Substitutions in a nanobody designed against a bacterial IraD/Gp25-like domain-containing protein

Target sequence: MLALFAPPPEPLTIPKSHKLYLVPTTFGDEFDPDFAPQPSSLAELPDIEPWLKRFVVSLLEIWIGQRAPQQLSRWCHRAIYQELIRKIGSINTLPKVRNIYRCQPIEGVEEVTVTLRFGDRIRSLVIRFEGVDKRWLCTELFLI

Starting nanobody sequence: EVQLVESGGGLVQAGGSLRLSCVASGITIKDNVLAWYRQPPGNERDWVATIKDGNINYADSVKGRFTVSRDNAKNTLYLQMNSLEPEDTATYYCWDILRDIWGQGTLVTVSS

In silico complex, binder last:
Amino acid sequence: MLALFAPPPEPLTIPKSHKLYLVPTTFGDEFDPDFAPQPSSLAELPDIEPWLKRFVVSLLEIWIGQRAPQQLSRWCHRAIYQELIRKIGSINTLPKVRNIYRCQPIEGVEEVTVTLRFGDRIRSLVIRFEGVDKRWLCTELFLI
Amino acid sequence: EVQLVESGGGLVQAGGSLRLSCVASGITIKDNVLAWYRQPPGNERDWVATIKDGNINYADSVKGRFTVSRDNAKNTLYLQMNSLEPEDTATYYCWDILRDIWGQGTLVTVSS
């Protein structure tokens, strides 16, 4: 458990942006790109490393039932957010973070694998972040 | 309107026991995610336990001493506190996680 954040982590500072929408796959508008979510350049996005650490701690606290899932609602695709709600209470201890592996398959996309120690078992948390509307949005999330 | 009302706090000697109650209205406790938190004097709120679908997770500091239960007919969540220590002194709150609604709290004082 990272004890650096006793209160829930504050959301990253949100740049002024047009609130067309936050849901890239369910509500995308293929006919008018001005109303679709806009990919952000790396210069417009927060540094991924501190963002990722805050996201993972918050996620694990949600899964044990310590943190309200609404604190991540703006940074999760709608389907991911519903999965967070479904998984409240699904772990009974906070795991220790072992290693973080990430790659950037294209600009503005981060694919992350976090290895977690649950007692004597190692599990992998697999996350995809997409830079959209000047923030990192979680679009895939699996614990395997 | 959703309301949570805690009761059962008071003064107790170290080693003693106390049972707190949280009566809910406007929601059905068995269908929701509820938690106990506490705020020691002059400190931030600390998580105590969370119940969802009958599954209960406890903070390490209270495992084995505190037990959460519920009575669905009375729409009431309980916190049974045993082997109380002075560091358990706090105002205890019931929390509806999904609606972010807190009760007003009940004070527990554990004397040495």

The site comprised target residues Ile64 to Gln70 and Ile85 to Asn92, both part helix and part loop. The nanobody's CDR2 hydrogen-bonded to the backbone of both stretches, while its CDR3 lay against target Ala68, Pro69, Gln70 and Ile85. In the framework, Tyr37 hydrogen-bonded to the target Gln66 backbone, and Trp47 rested on target Ile64 and Gln66.

All structures and outcomes here were computed, and none was measured experimentally. Numbering is sequential along each chain and follows no antibody scheme. Each variant was made from the best nanobody so far, called the parent.

Threonine 50 to aspartate was paired with arginine 99 to tyrosine. Thr50 had lain against target Gly65 and hydrogen-bonded to its backbone, while Arg99 grazed target Gln70. For this variant, predicted binding strength shrank sharply. No reliable pose emerged. A carboxylate may be poorly suited beside backbone carbonyls, although neither substitution was isolated.

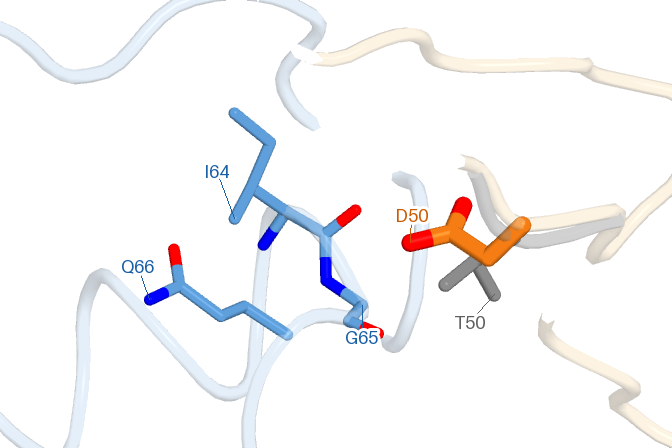
Threonine 50 to aspartate, overlaid on the parent's pose, with the old side chain gray, the new one orange, and target Ile64, Gly65 and Gln66 blue. Here and below, any dashes link polar atoms that lie close in one sampled model; the text follows the consensus of the predictions, so the two can differ.

Asparagine 57 to isoleucine replaced a residue that hydrogen-bonded to the backbone of target Ile64 and Ile91. The binder bearing it was predicted to stick far less well than the parent. Its placement was uncertain, plausibly because those bonds were lost with nothing to compensate.

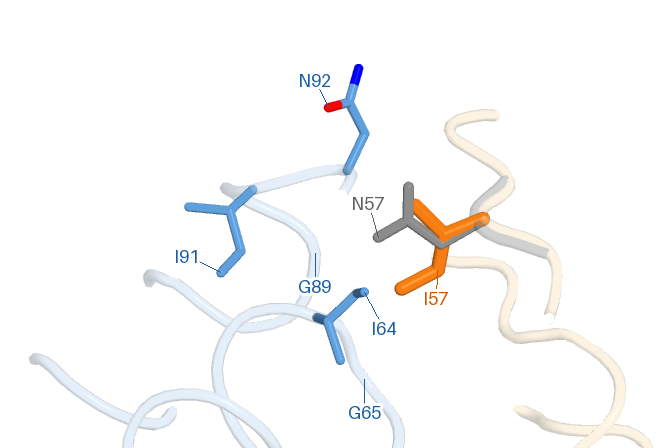
Asparagine 57 to isoleucine, overlaid on the parent's pose near target Ile64, Ile91 and Asn92.

Lysine 52 to arginine came with leucine 98 to phenylalanine. Lys52 had hydrogen-bonded to the backbone of target Ile85, Arg86 and Ile88. Leu98 had contacted target Pro69 and Ile85, with its own backbone bonded to target Gln70. Modelled affinity was much lower than the parent's. No dependable contacts emerged to show which larger side chain was responsible.

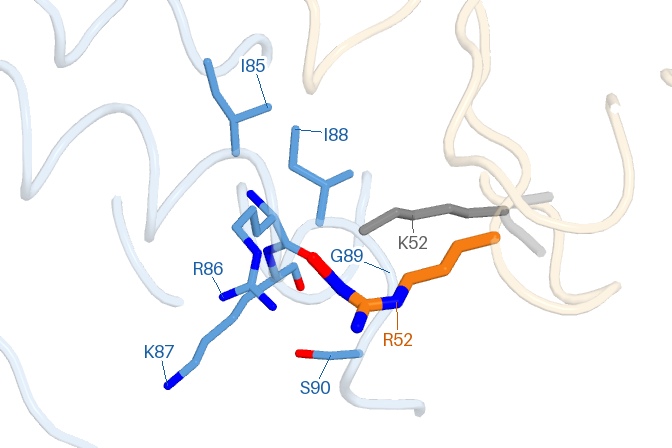
Lysine 52 to arginine, with target Ile85, Arg86 and Ile88.

Threonine 28 to isoleucine, asparagine 55 to arginine and leucine 98 to isoleucine were combined. Thr28 had no lasting contact, Asn55 bonded to the target Gly89 backbone, and Leu98 met target Pro69 and Ile85. The computed verdict was roughly neutral for binding. Ile28 stayed out of contact, and Arg55 only brushed target Ile88 and Gly89. Ile98 kept the contacts with target Gln70 and Ile85, suggesting that another aliphatic residue could serve there.

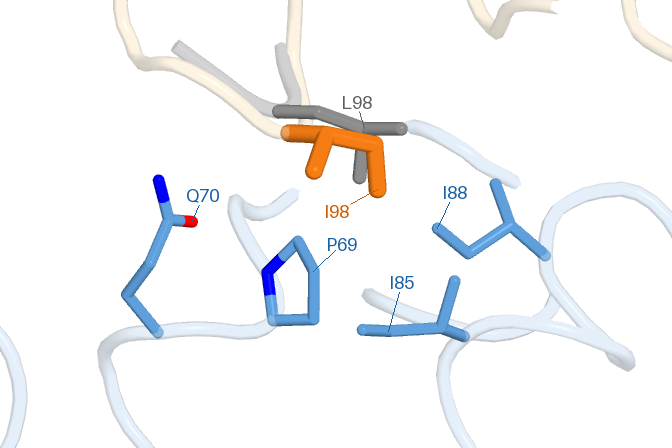
Leucine 98 to isoleucine, with target Pro69, Gln70 and Ile85.

Threonine 50 to isoleucine altered the residue bonded to target Gly65. It was predicted to be strongly detrimental relative to the parent. The complex could not be modelled with confidence. Isoleucine lacks the hydroxyl and adds bulk, probably a poor match so close to the target backbone.

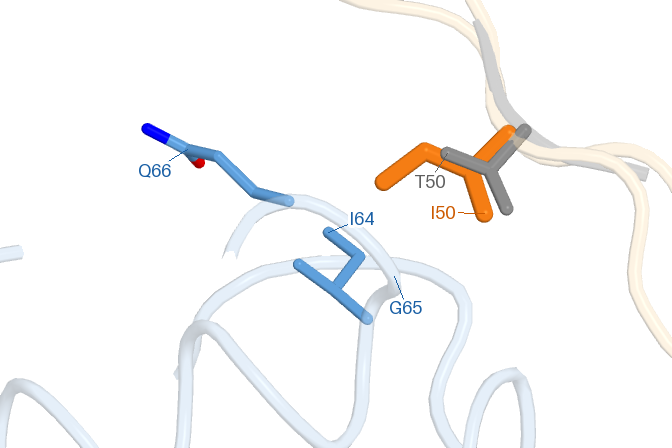
Threonine 50 to isoleucine, overlaid on the parent's pose beside target Gly65.

Leucine 98 to serine changed the side chain lying on target Pro69 and Ile85. Versus the parent, this variant was expected to bind far worse. It had no well-defined pose, and serine was probably too small and polar for that nonpolar patch.

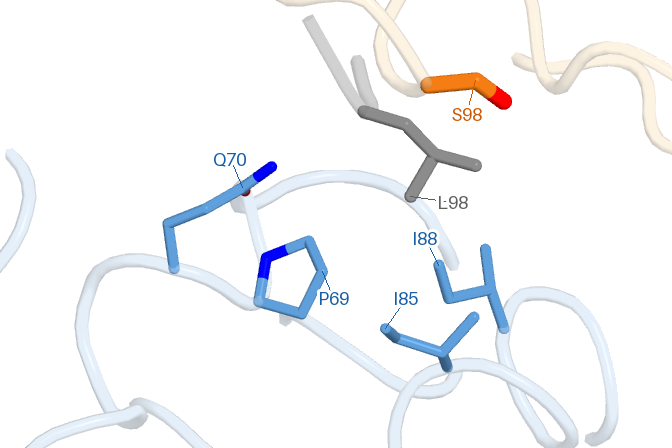
Leucine 98 to serine, overlaid on the parent's pose near target Pro69 and Ile85.

Threonine 50 to isoleucine, asparagine 57 to arginine and leucine 98 to arginine replaced partners of target Gly65, Ile64 and Ile85, respectively. Predicted binding strength fell steeply. No trustworthy pose remained. Ile50 had been damaging alone, so the arginines' effects could not be judged.

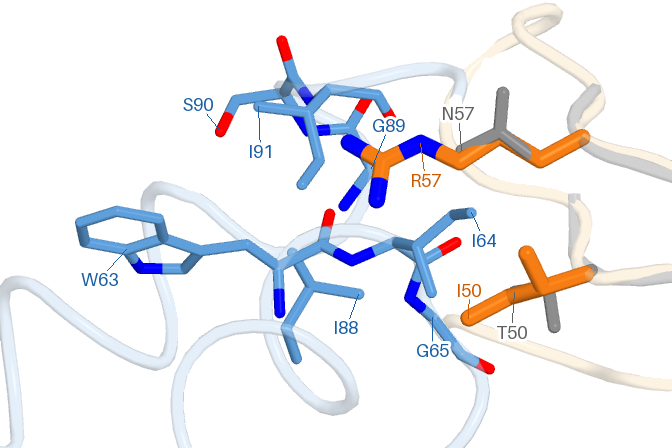
Asparagine 57 to arginine and threonine 50 to isoleucine, overlaid on the parent's pose near target Ile64, Gly65 and Ile91.

Asparagine 55 to proline and leucine 98 to phenylalanine changed the residues meeting target Gly89 and the target's Pro69 and Ile85 patch. This binder was predicted to hold the target much more weakly than the parent did. Its contacts were unresolved. Proline may have distorted CDR2, or the aromatic ring may have fitted the patch poorly.

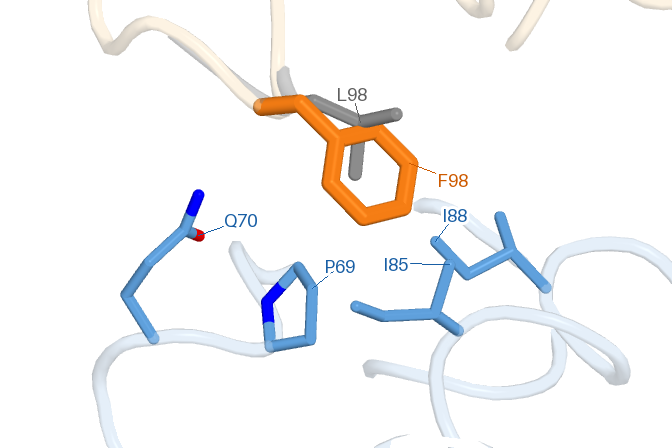
Leucine 98 to phenylalanine, overlaid on the parent's pose near target Pro69 and Ile85.

Asparagine 55 to histidine, asparagine 57 to valine and isoleucine 97 to valine were made together. The asparagines had bonded to the target backbone at Gly89, Ile64 and Ile91, while Ile97 skimmed the surface around target Ala68. Computed affinity was similar to the parent's. Val57 lost its position's hydrogen bonds but lay against target Ile64, Gly89 and Asn92, and Val97 remained peripheral. His55 bonded to target Gly89 and Asn92, which may have offset the loss.

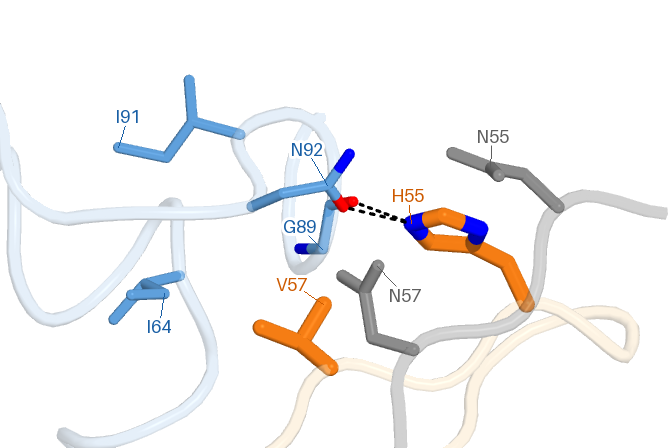
Asparagine 57 to valine and asparagine 55 to histidine, with target Ile64, Gly89 and Asn92.

Asparagine 55 to serine shortened the side chain bonded to target Gly89. The substitution was modelled as about neutral for binding. Ser55 made no persistent contact, suggesting that the asparagine's bond contributed little.

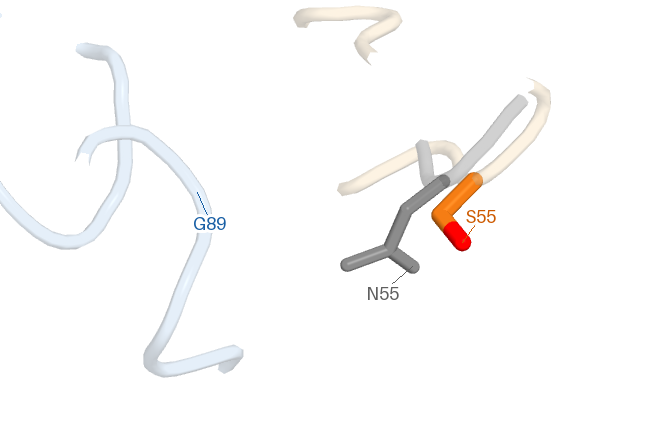
Asparagine 55 to serine, with target Gly89.

Asparagine 55 to lysine lengthened that same partner of target Gly89. It was predicted to benefit binding, and the variant became the parent. Lys55 kept the bond to the target Gly89 backbone, and the pose shifted. A flexible, charged donor may have suited that carbonyl better, although the contacts did not establish why.

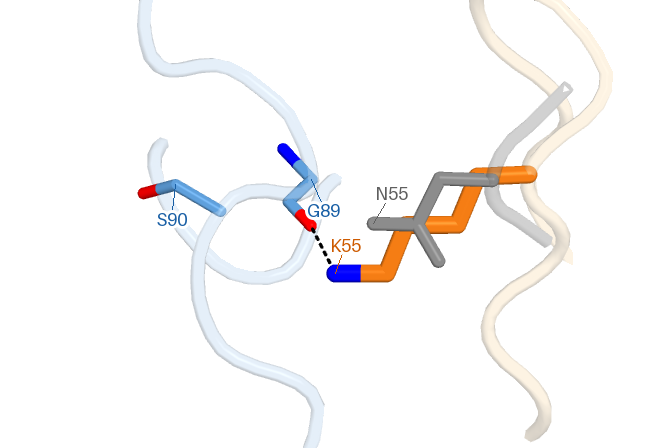
Asparagine 55 to lysine, with target Gly89 and Ser90.

Leucine 98 to asparagine replaced a residue that, in this parent, touched target Ile85 and bonded through its backbone to target Gln70. The variant was computed to bind far worse than the parent. It could not be placed reliably. Asparagine is close to leucine in size, so polarity was the likely problem.

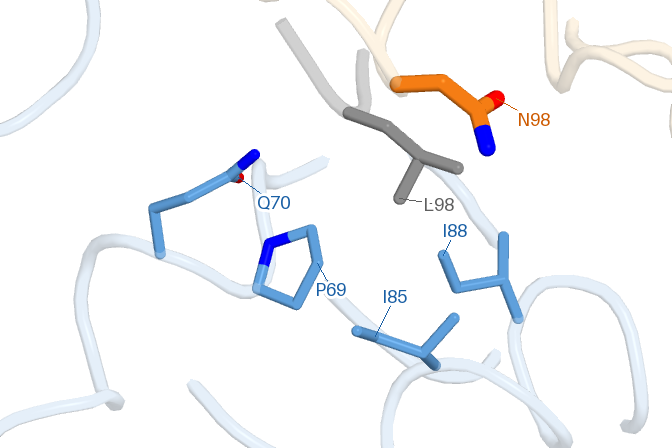
Leucine 98 to asparagine, overlaid on the parent's pose near target Gln70 and Ile85.

Threonine 50 to phenylalanine and leucine 98 to isoleucine altered the residues resting on target Gly65 and Ile85. Expected binding strength dropped greatly. No convincing pose was found. Since Ile98 had been tolerated earlier, a bulky ring in place of the Thr50 hydroxyl was the likelier cause.

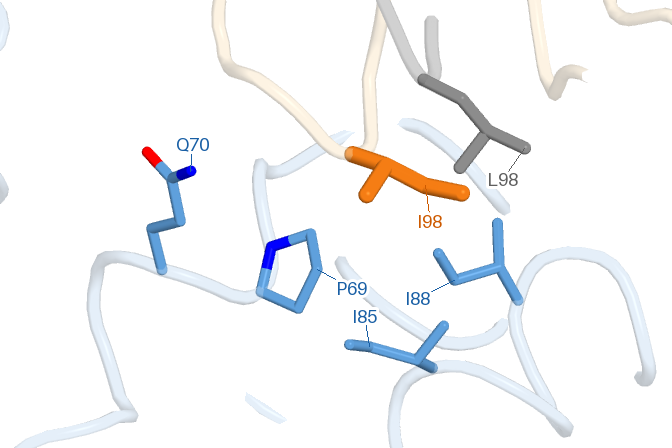
Leucine 98 to isoleucine, with target Gln70, Ile85 and Ile88.

Valine 33 to tyrosine accompanied tryptophan 95 to isoleucine. Val33 had lightly touched target Ile88, and Trp95 had covered target Arg67 and Ala68. The resulting binder was predicted to stick far less well than the parent. Its pose was undetermined. Crowding by the tyrosine or loss of the broad indole surface could each have contributed.

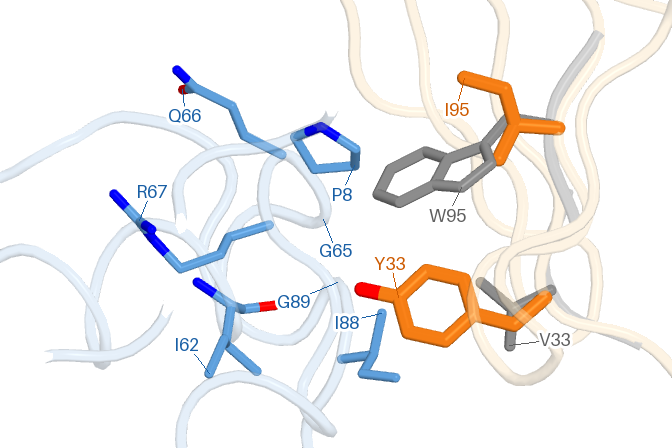
Valine 33 to tyrosine and tryptophan 95 to isoleucine, overlaid on the parent's pose near target Gln66, Arg67 and Ile88.

Arginine 99 to serine changed a residue in marginal contact with target Gln70. Modelled affinity was lower than the parent's. Ser99 still grazed that residue, but the pose moved and binder Ile97 lost its packing against target Ala68. The arginine may have helped position CDR3 indirectly.

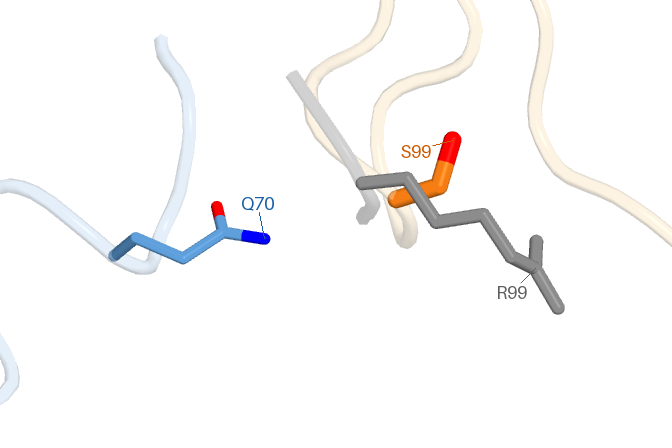
Arginine 99 to serine, with target Gln70.

Asparagine 57 to proline, arginine 99 to asparagine and aspartate 100 to glutamate were combined. Asn57 had bonded to target Ile64 and Ile91, Arg99 brushed target Gln70, and Asp100 had no stable contact. The predicted effect was severely destabilizing for binding. No clear pose resulted. Proline cannot donate the asparagine's hydrogen bonds, though losing Arg99 may also have mattered.

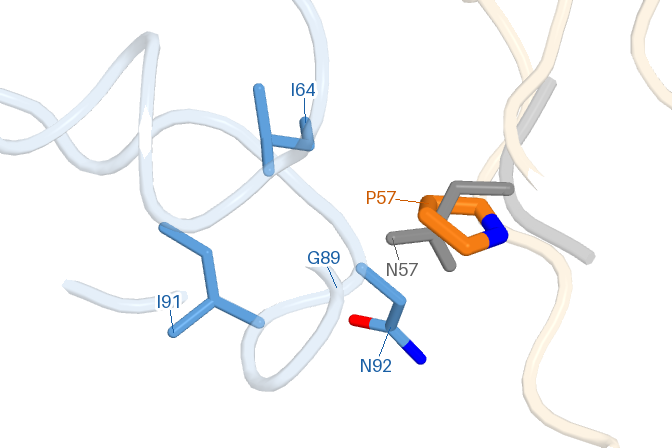
Asparagine 57 to proline, with target Ile64, Ile91 and Asn92.

Isoleucine 97 to valine and leucine 98 to valine trimmed neighbors that lay on target Ala68 and Ile85, respectively. Both had bonded through their backbones to target Gln70. The pair was predicted to be beneficial and was carried forward. In a shifted pose, Val98 kept both contacts, while Val97 only skimmed the target. Smaller side chains may have let CDR3 seat better, but neither substitution was tested alone.

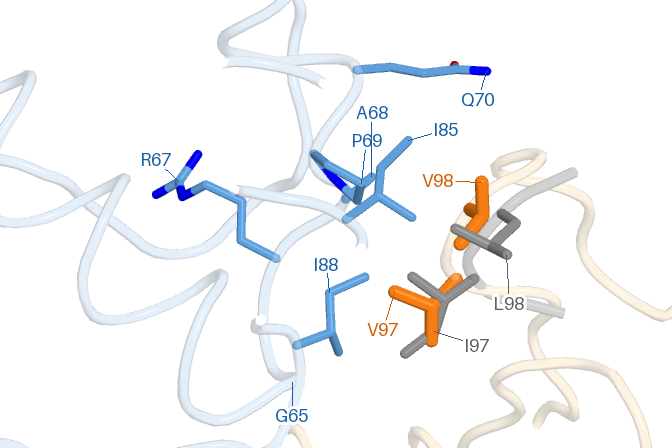
Leucine 98 to valine and isoleucine 97 to valine, with target Ala68, Gln70 and Ile85.

Threonine 28 to leucine, lysine 52 to arginine and glycine 54 to aspartate were introduced together. Only Lys52 had steadily engaged the target, bonding to its backbone at Arg86 and Ile88. Versus the parent, the variant was predicted to bind better, and all three substitutions were kept. Arg52 bonded to the backbone of target Ile85, Arg86 and Ile88, while Leu28 and Asp54 made no lasting contact. A guanidinium group plausibly suits the carbonyls at this helix end, but the gain could not be assigned to it alone. The result also pointed to Phe98 as the likelier liability in its earlier pairing with Arg52.

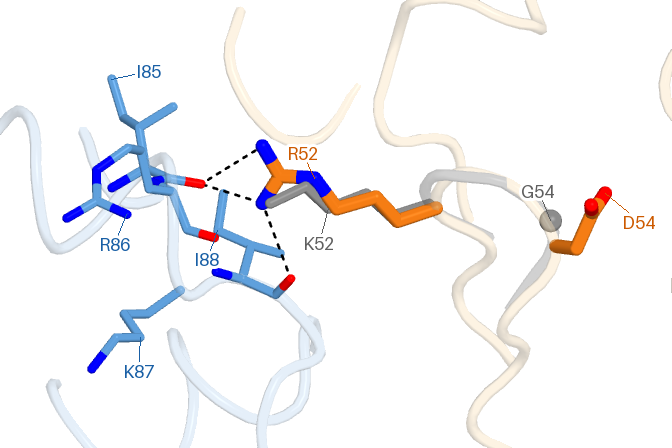
Lysine 52 to arginine and glycine 54 to aspartate, with target Ile85 to Ile88.

This variant was the best overall, carrying Leu28, Arg52, Asp54, Lys55, Val97 and Val98. It was predicted to bind far better than the starting design, and its interface was modelled with moderate confidence.

Final nanobody sequence: EVQLVESGGGLVQAGGSLRLSCVASGILIKDNVLAWYRQPPGNERDWVATIRDDKINYADSVKGRFTVSRDNAKNTLYLQMNSLEPEDTATYYCWDVVRDIWGQGTLVTVSS

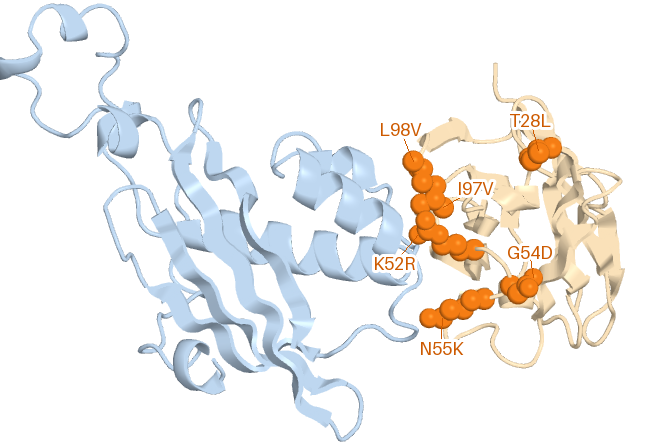
The final complex, with the target pale blue, the binder pale orange and side chains that differ from the start as orange spheres.

Overall, the predictions favored a binder that offers hydrogen bonds to the target's backbone, chiefly from CDR2. That meant a small, hydroxyl-bearing Thr50 at target Gly65, a long basic side chain at position 52 for target Ile85, Arg86 and Ile88, and Asn57 for target Ile64 and Ile91. Binder position 55 was more permissive, with lysine preferred. Around these bonds, the models favored a compact aliphatic residue at position 98 against target Ile85, with Val97 and Arg99 beside it. Trp95 remained over target Gln66 to Ala68 and Val33 against target Ile88, while framework Tyr37 and Trp47 kept their contacts but were never varied.

The predictions disfavored larger nonpolar residues at binder position 50, polar residues at 98, serine at 99 and uncompensated loss of the Asn57 hydrogen bonds. Asp50, Phe98, prolines in CDR2 and Tyr33 with Ile95 also appeared unfavorable, although they were seen only in combinations.